# Minibinder design against a glutamine amidotransferase domain-containing protein from Verrucomicrobiota

Target sequence: MSLKSDKKNRMRSKQILLVDAVSWTSDYPEGHALRSVPKWFSNALKGAEGVDLHACHIEDDLDKAIDRDIHGVIISGSPSSAMANEAANQNLLLFLRSCLMHRIPVLGVCYGHQMIARFLRGQVQTHPEGLQLMNTEIELTPTGRACLLFKGMRTKFKAISGHADYVPELPPNCHRMAGSELTQIQAFKFQNLLYGVQFHPEFTEEIIKYLWTPRVAQWKEQVSFDLAHRIDTMKDPSPTHTIIQNFVKYLAI

Starting binder: MTREEYKKSLSPEGIAEFLYHAKIFGSPEDVEELMKLYNLSEKEFEELVEIGKKKLEEEEKEEQ

Predicted structure:
Amino acid sequence: MSLKSDKKNRMRSKQILLVDAVSWTSDYPEGHALRSVPKWFSNALKGAEGVDLHACHIEDDLDKAIDRDIHGVIISGSPSSAMANEAANQNLLLFLRSCLMHRIPVLGVCYGHQMIARFLRGQVQTHPEGLQLMNTEIELTPTGRACLLFKGMRTKFKAISGHADYVPELPPNCHRMAGSELTQIQAFKFQNLLYGVQFHPEFTEEIIKYLWTPRVAQWKEQVSFDLAHRIDTMKDPSPTHTIIQNFVKYLAI
Amino acid sequence: MTREEYKKSLSPEGIAEFLYHAKIFGSPEDVEELMKLYNLSEKEFEELVEIGKKKLEEEEKEEQ
């Protein structure tokens, strides 16, 4: 086995930009590893070879970040609303235009999924059933089953949902890839370039307990179920990290 | 390969589809940059946009 392949592998590595959409006004303790969205995604990519993950924040100069020949972009979730006309959302919309004009593949997660839909002239609305905080059964459409994003996934699988808003209708020129009982658009794609998933393939039991437990008092009046109990009983879904790995392996170019 | 090199490597059909999306979603500056990249007159740009539009509409019908 040749050690020369170390340089060759590094030169062939996929350069992935993670756009961290979480505001620093987070209520979580400073310095805690679970406050690091980039670490959530690097953990989801653990074991994937040939990946260099670069992180930036949604408020950075995002066009500057893609000048270094990025092969793909991942946009994280956020507690911020994709429906708002805040500066961060406008910055991301301009960035999505830049990704399209450079033909850079994008995977948007939760907030990122909604912002892609908004960019494509679709709509984002408050979910009529309220906060979606649950293990959700995802069902792939025939399009989803054929897409490499879901390579190796069963037609039905469990994922973690954590969102207040949703995409009620498929944006123009998109194809629906997945749905669930309460949320008909759990995933969609635009060409072979823009991909959205409403669920959180990067979440774990540890992440949801960290994120949601401090919010029980705030959120208990907004849900019809016992939130503290649900947090205690939700399970890590098998194997949704595969979806993030598939984007990097097969769809980032 | 740079992004510019990648954009030049697209097939003729890929370029037409790209120009159609650039007309819909891009800025005037984006369109101008692509016309320079592919050495297109305004007439050639509009012709390729129409080709791309028709090709994408045909692909969506076939997926129905």
């Amino acid at each position: 086995m040749s050690l020369k392949s170390d340089k060759k592998n590094r030169m062939r590595s996929k350069q992935i930009l993670l756009v961290d959409a979480v505001s620093w006004t987070s209520d979580y303790p400073e310095g805690h590893a679970l406050r690091s969205v980039p670490k959530w995604f690097s953990n989801a990519l653990k074991g994937a070879e040939g990946v260099d993950l670069h992180a930036c924040h949604i408020e950075d100069d995002l066009d500057k970040a893609i000048d270094r020949d990025i092969h793909g972009v991942i946009i994280s979730g956020s507690p911020s609303s994709a429906m708002a006309n805040e500066a961060a959302n406008q910055n991301l919309l301009l960035f999505l235009r830049s990704c399209l004009m450079h033909r850079i593949p994008v995977l948007g997660v939760c907030y990122g999924h909604q912002m892609i839909a908004r960019f494509l002239r679709g709509q984002v609305q408050t979910h009529p059933e309220g906060l979606q905080l649950m293990n959700t059964e995802i069902e792939l459409t025939p399009t989803g089953r054929a897409c490499l994003l879901f390579k190796g996934m069963r037609t039905k699988f469990k994922a973690i949902s954590g969102h207040a808003d949703y995409v009620p209708e498929l944006p123009p020129n998109c194809h629906r890839m997945a749905g669930s009982e309460l949320t008909q658009i759990q995933a969609f794609k635009f060409q072979n370039l823009l991909y959205g998933v409403q669920f959180h393939p990067e979440f774990t039991e540890e992440i949801i307990k960290y994120l949601w437990t401090p919010r029980v008092a705030q959120w208990k009046e907004q849900v019809s179920f016992d939130l503290a109990h649900r947090i205690d009983t939700m399970k890590d879904p098998s194997p949704t990290h595969t979806i993030i790995q598939n984007f990097v392996k097969y769809l980032a170019i | 390969m740079t992004r510019e090199e990648y954009k030049k490597s697209l097939s003729p059909e890929g370029i037409a589809e790209f120009l159609y999306h650039a007309k819909i979603f891009g800025s005037p500056e984006d369109v101008e940059e692509l016309m320079k990249l592919y050495n297109l007159s305004e007439k050639e740009f509009e012709e390729l946009v129409e080709i791309g539009k028709k090709k994408l509409e045909e692909e969506e019908k076939e997926e129905q």

All structures here were computed, so every effect on binding is a prediction rather than a measurement.

## Helix 2 and the N-terminus

Step 1 paired F18→L with H21→F in the binder's second helix, and predicted binding was weaker. L18 kept the phenylalanine's contacts with target M101 and R103, while F21 added target L100 to the histidine's partners, F190 and Q191. Elsewhere, binder E59 and E63 gained hydrogen bonds, but binder R3 lost its bonds to the backbone of target R103 and I253, and binder F25 left target F190. Neither edit was kept.

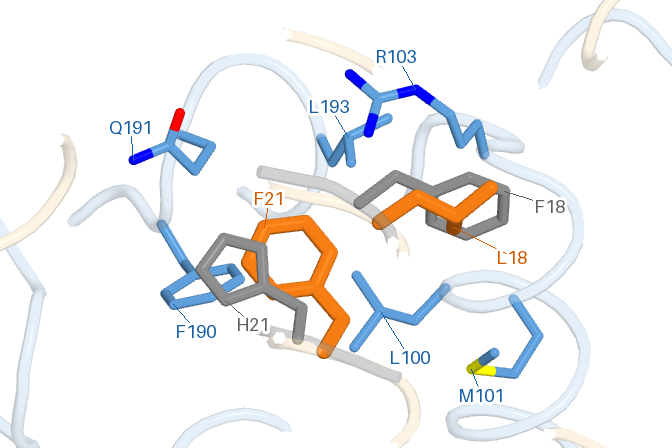
F18→L and H21→F near target L100, M101, R103, F190 and Q191, with old side chains gray, new ones orange and target residues blue. Here and below, any dashes link polar atoms that lie close in one sampled model; the text goes by what most predictions agree on, which may be fewer bonds.

Step 2, T2→N, was expected to hurt. Neither residue touched the target consistently from this N-terminal loop position, so the contacts did not explain the loss.

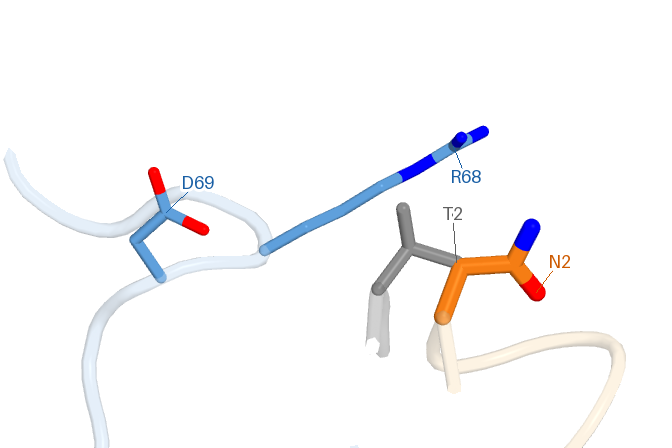
T2→N beside target R68 and D69.

Step 3 combined F18→Q and H21→I, and predicted binding was much weaker. The model could no longer place the binder reliably. Putting a polar amide against target M101 may have contributed, as may removing the ring beside target F190.

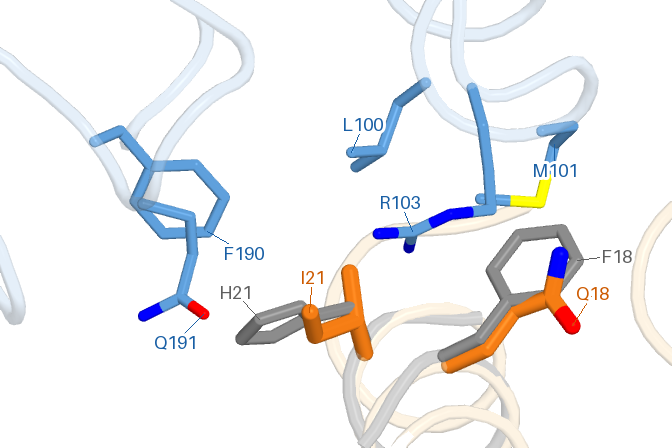
F18→Q and H21→I overlaid on the earlier pose, with target M101, R103, F190 and Q191.

In step 4, F18→S alone was predicted to be very harmful, and it left the binding mode uncertain. Serine is small and polar, so it probably could not cover target M101 and the nonpolar stem of R103 as the ring had.

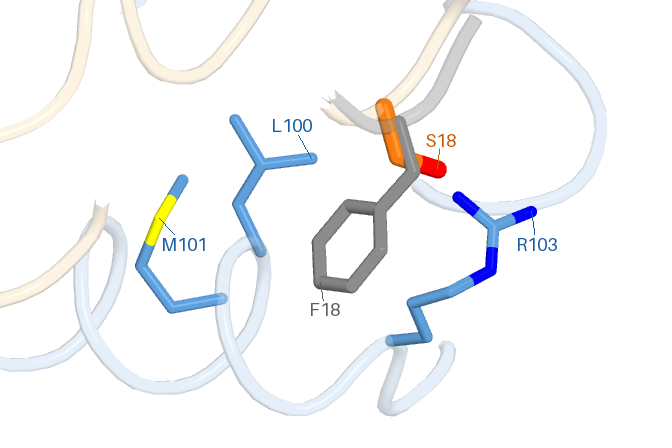
F18→S overlaid on the earlier pose, with target L100, M101 and R103.

Step 5 tried F18→V with E63→P, a pair expected to hurt badly. No dependable complex emerged. Valine is hydrophobic but short, while proline disrupts helices and cannot make the side-chain hydrogen bond that E63, in helix 4, made to target H175. Either could have been responsible.

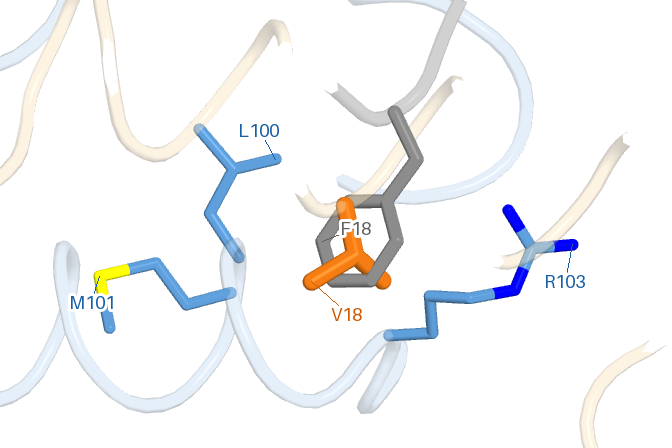
F18→V with target L100, M101 and R103.

Predicted binding fell sharply with F25→W in step 6, and the binder's position became uncertain. F25, in helix 2, had nestled among target L100, F119, L120, R121 and F190. That mostly hydrophobic pocket may have been too tight for the larger indole.

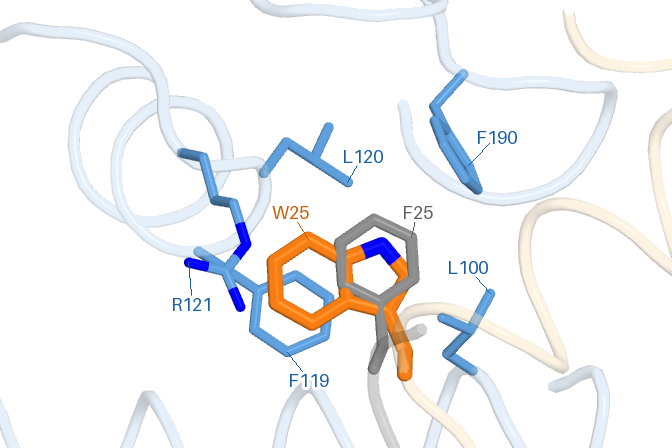
F25→W among target L100, F119, L120, R121 and F190.

## Helix 1 and the H102–R103 region

Step 7 joined R3→Y to F25→M and was predicted to be very harmful. The model settled on no clear arrangement. The pair removed both the pocket-filling ring and a helix 1 arginine that had hydrogen-bonded to the backbone of target H102, R103 and I253, so the cost could not be assigned to either.

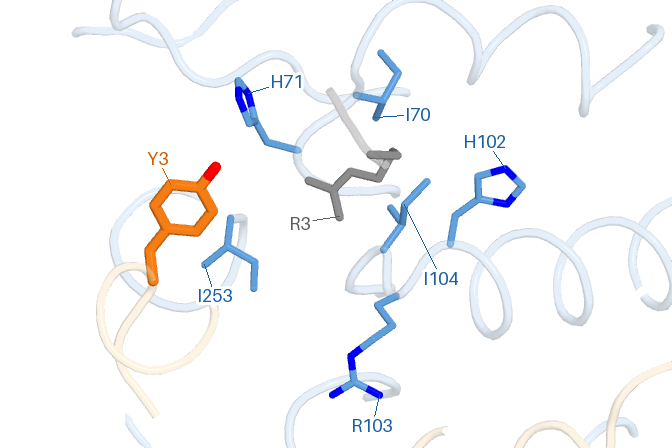
R3→Y overlaid on the earlier pose, with target H102, R103, I104 and I253.

Step 8 made R3→T alone, and predicted binding was far weaker, with no trustworthy placement. Arginine can donate hydrogen bonds to several backbone carbonyls at once, and its long chain had also rested against target H102 and I104. Threonine probably lacked both the reach and the donors.

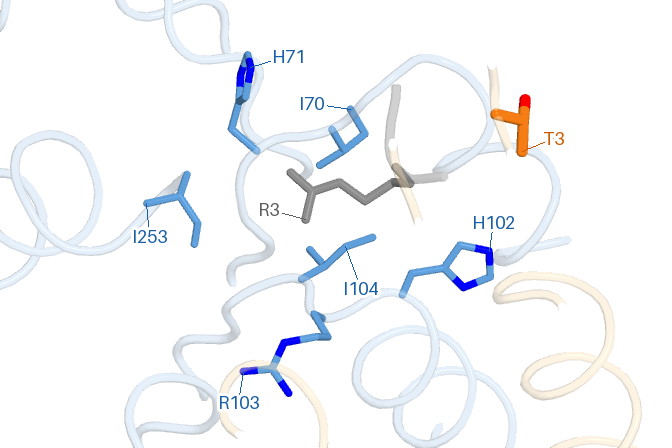
R3→T overlaid on the earlier pose, with target H102, R103, I104 and I253.

Y6→F, in step 9, was expected to hurt greatly, and the docking became unreliable. Y6 had lain against target R103 and I253 from helix 1. The edit removed only a hydroxyl, which had no steady hydrogen bond to the target, so the contacts did not account for so large an effect.

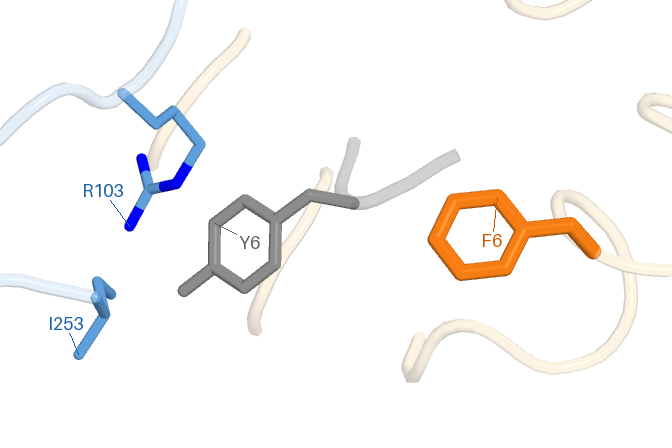
Y6→F overlaid on the earlier pose, with target R103 and I253.

## The F190 patch and its neighbors

Step 10 made H21→F alone. It was predicted to be helpful and became the running best. F21 kept the contacts with target F190 and Q191 and added N173. A less polar ring plausibly suited the aromatic surface of F190 better than histidine did. The result also pointed to F18→L as the likely liability in step 1.

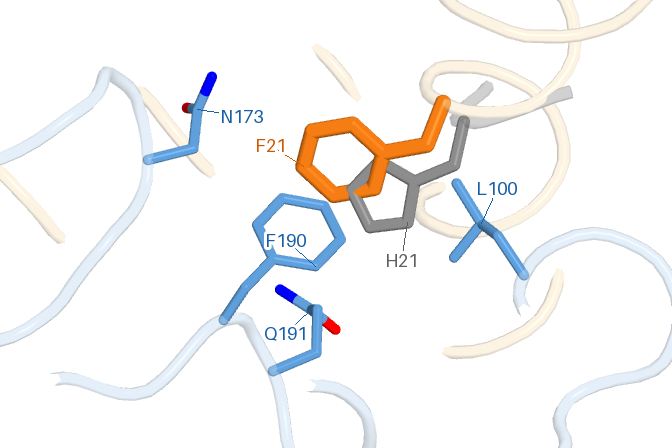
H21→F with target L100, N173, F190 and Q191.

Step 11 added Y6→F and F25→W to this new running best, and predicted binding was much weaker. The complex was too uncertain to read contacts from. Each edit had already been unfavorable alone, and having F21 did not rescue the pair.

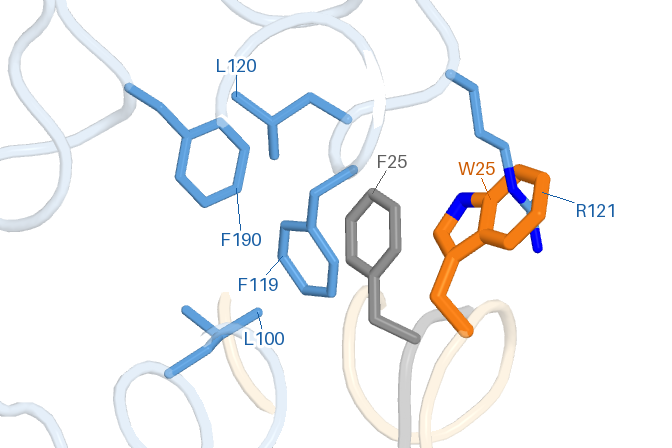
F25→W overlaid on the earlier pose, with target L100, F119, L120, R121 and F190.

In step 12, K7→L in helix 1 was predicted to be very harmful. The lysine had lain against target H102 and hydrogen-bonded to it and to the M101 backbone, whereas leucine only grazed target R103. Binder R3 and Y6 gained hydrogen bonds, but R3 slipped off target I104, Y6 off I253 and binder L10 off R103. Losing the lysine's amine apparently unsettled this whole end of the binder.

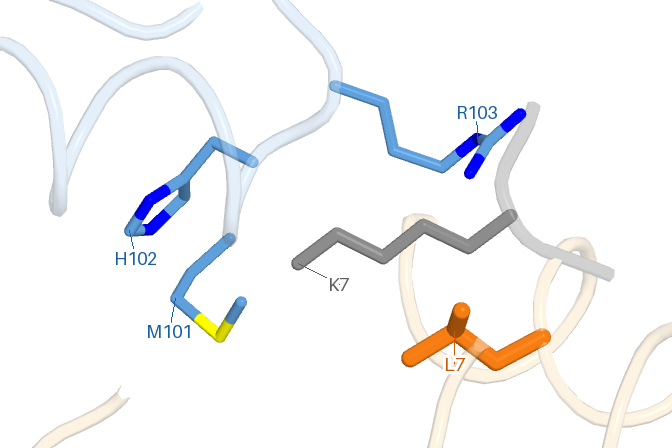
K7→L with target M101, H102 and R103.

## Helix 4 and the core contacts

Step 13 combined L56→V and E59→D in helix 4. The pair was expected to help, and both edits joined F21 in the running best. L56 had brushed target N173 and Q191, and V56 brushed only N173. Neither acidic residue at position 59 held a steady contact. Both side chains became shorter, but the contacts neither explained the gain nor showed which edit mattered.

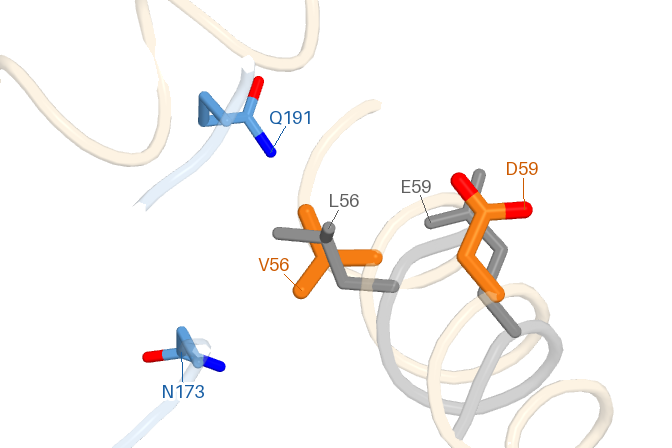
L56→V and E59→D near target N173 and Q191.

Predicted binding was far weaker in step 14, which paired F18→N with F25→Y. The model found no convincing way to seat the binder. Both edits brought polar groups to largely nonpolar contacts, one beside target M101 and the other in the pocket lined by target L100, F119 and L120.

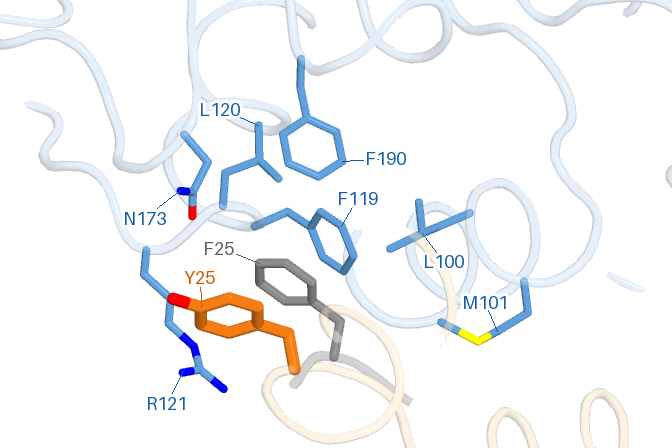
F18→N's partner edit, F25→Y, overlaid on the earlier pose, with target L100, F119, L120 and R121.

Step 15 repeated K7→L on the updated running best, where it was again expected to hurt badly. Leucine kept a contact with target R103 but lost the lysine's packing and hydrogen bond with H102. A new bond from binder E60 to the target N173 backbone did not compensate. The loss of H102 was common to both K7→L variants, making it the likeliest cause.

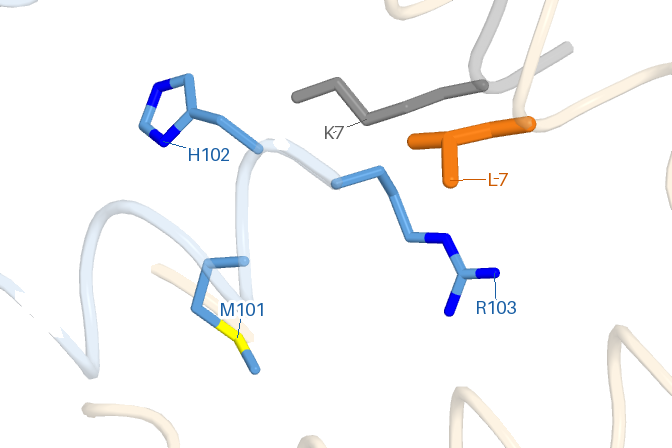
K7→L beside target M101, H102 and R103.

Step 16 isolated F25→Y, which was predicted to be very harmful and left the complex poorly defined. The added hydroxyl may have crowded the pocket or been buried without a partner. Together with the tryptophan result, this suggested a site closely matched to phenylalanine.

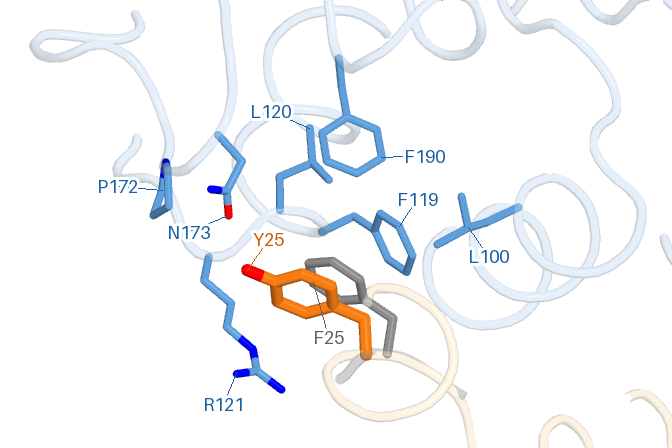
F25→Y overlaid on the earlier pose, with target L100, F119, L120, R121 and F190.

With Y20→W and E60→A in step 17, predicted binding was weaker. Neither aromatic residue at helix 2 position 20 steadily touched the target. E60, in helix 4, had packed and hydrogen-bonded with target N173, and alanine did neither. That loss was a plausible cause, though it was not isolated. Binder F25 regained target F190 and binder E63 bonded to target T143, but the running best stood.

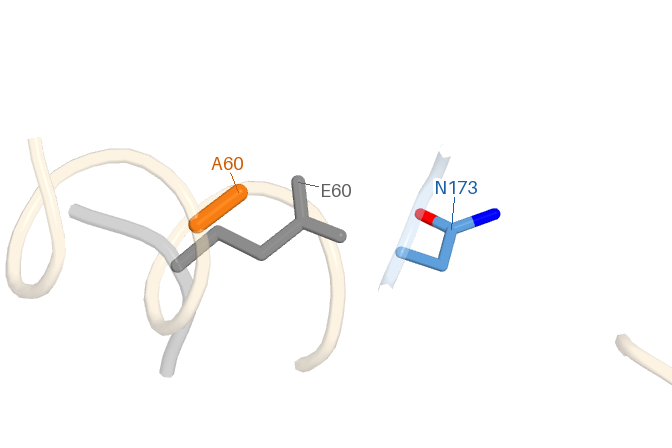
E60→A beside target N173.

## What the target favors

The best design came from step 13 and carried H21→F, L56→V and E59→D. Its modeled interface was confident, and its predicted binding was much stronger than the starting binder's.

Final binder: MTREEYKKSLSPEGIAEFLYFAKIFGSPEDVEELMKLYNLSEKEFEELVEIGKKKVEEDEKEEQ

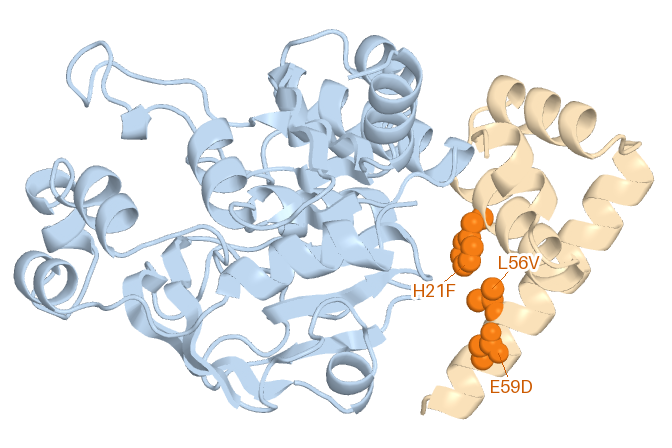
The final complex, with the target pale blue, the binder pale orange and side chains that differ from the start as orange spheres.

The predictions favored three phenylalanines on binder helix 2: F18 over target M101 and R103, F21 against target N173, F190 and Q191, and F25 among target L100, F119, L120 and R121. On helix 1 they favored long hydrogen-bond donors, with R3 reaching the backbone of target I70, R103 and I253, and K7 engaging target H102. Tyrosine was preferred to phenylalanine at binder position 6.

Acidic binder residues supplied further contacts, with D30 forming a salt bridge to target R97, E60 bonding to target N173 and E63 to target H175. None was edited alone, so their individual value remained open, as did that of binder L10, A22 and I24. The shorter V56 and D59 were supported only as a pair.

The predictions argued against smaller or polar residues at binder position 18, larger or hydroxyl-bearing rings at 25, and trading R3 or K7 for side chains unable to make the same hydrogen bonds.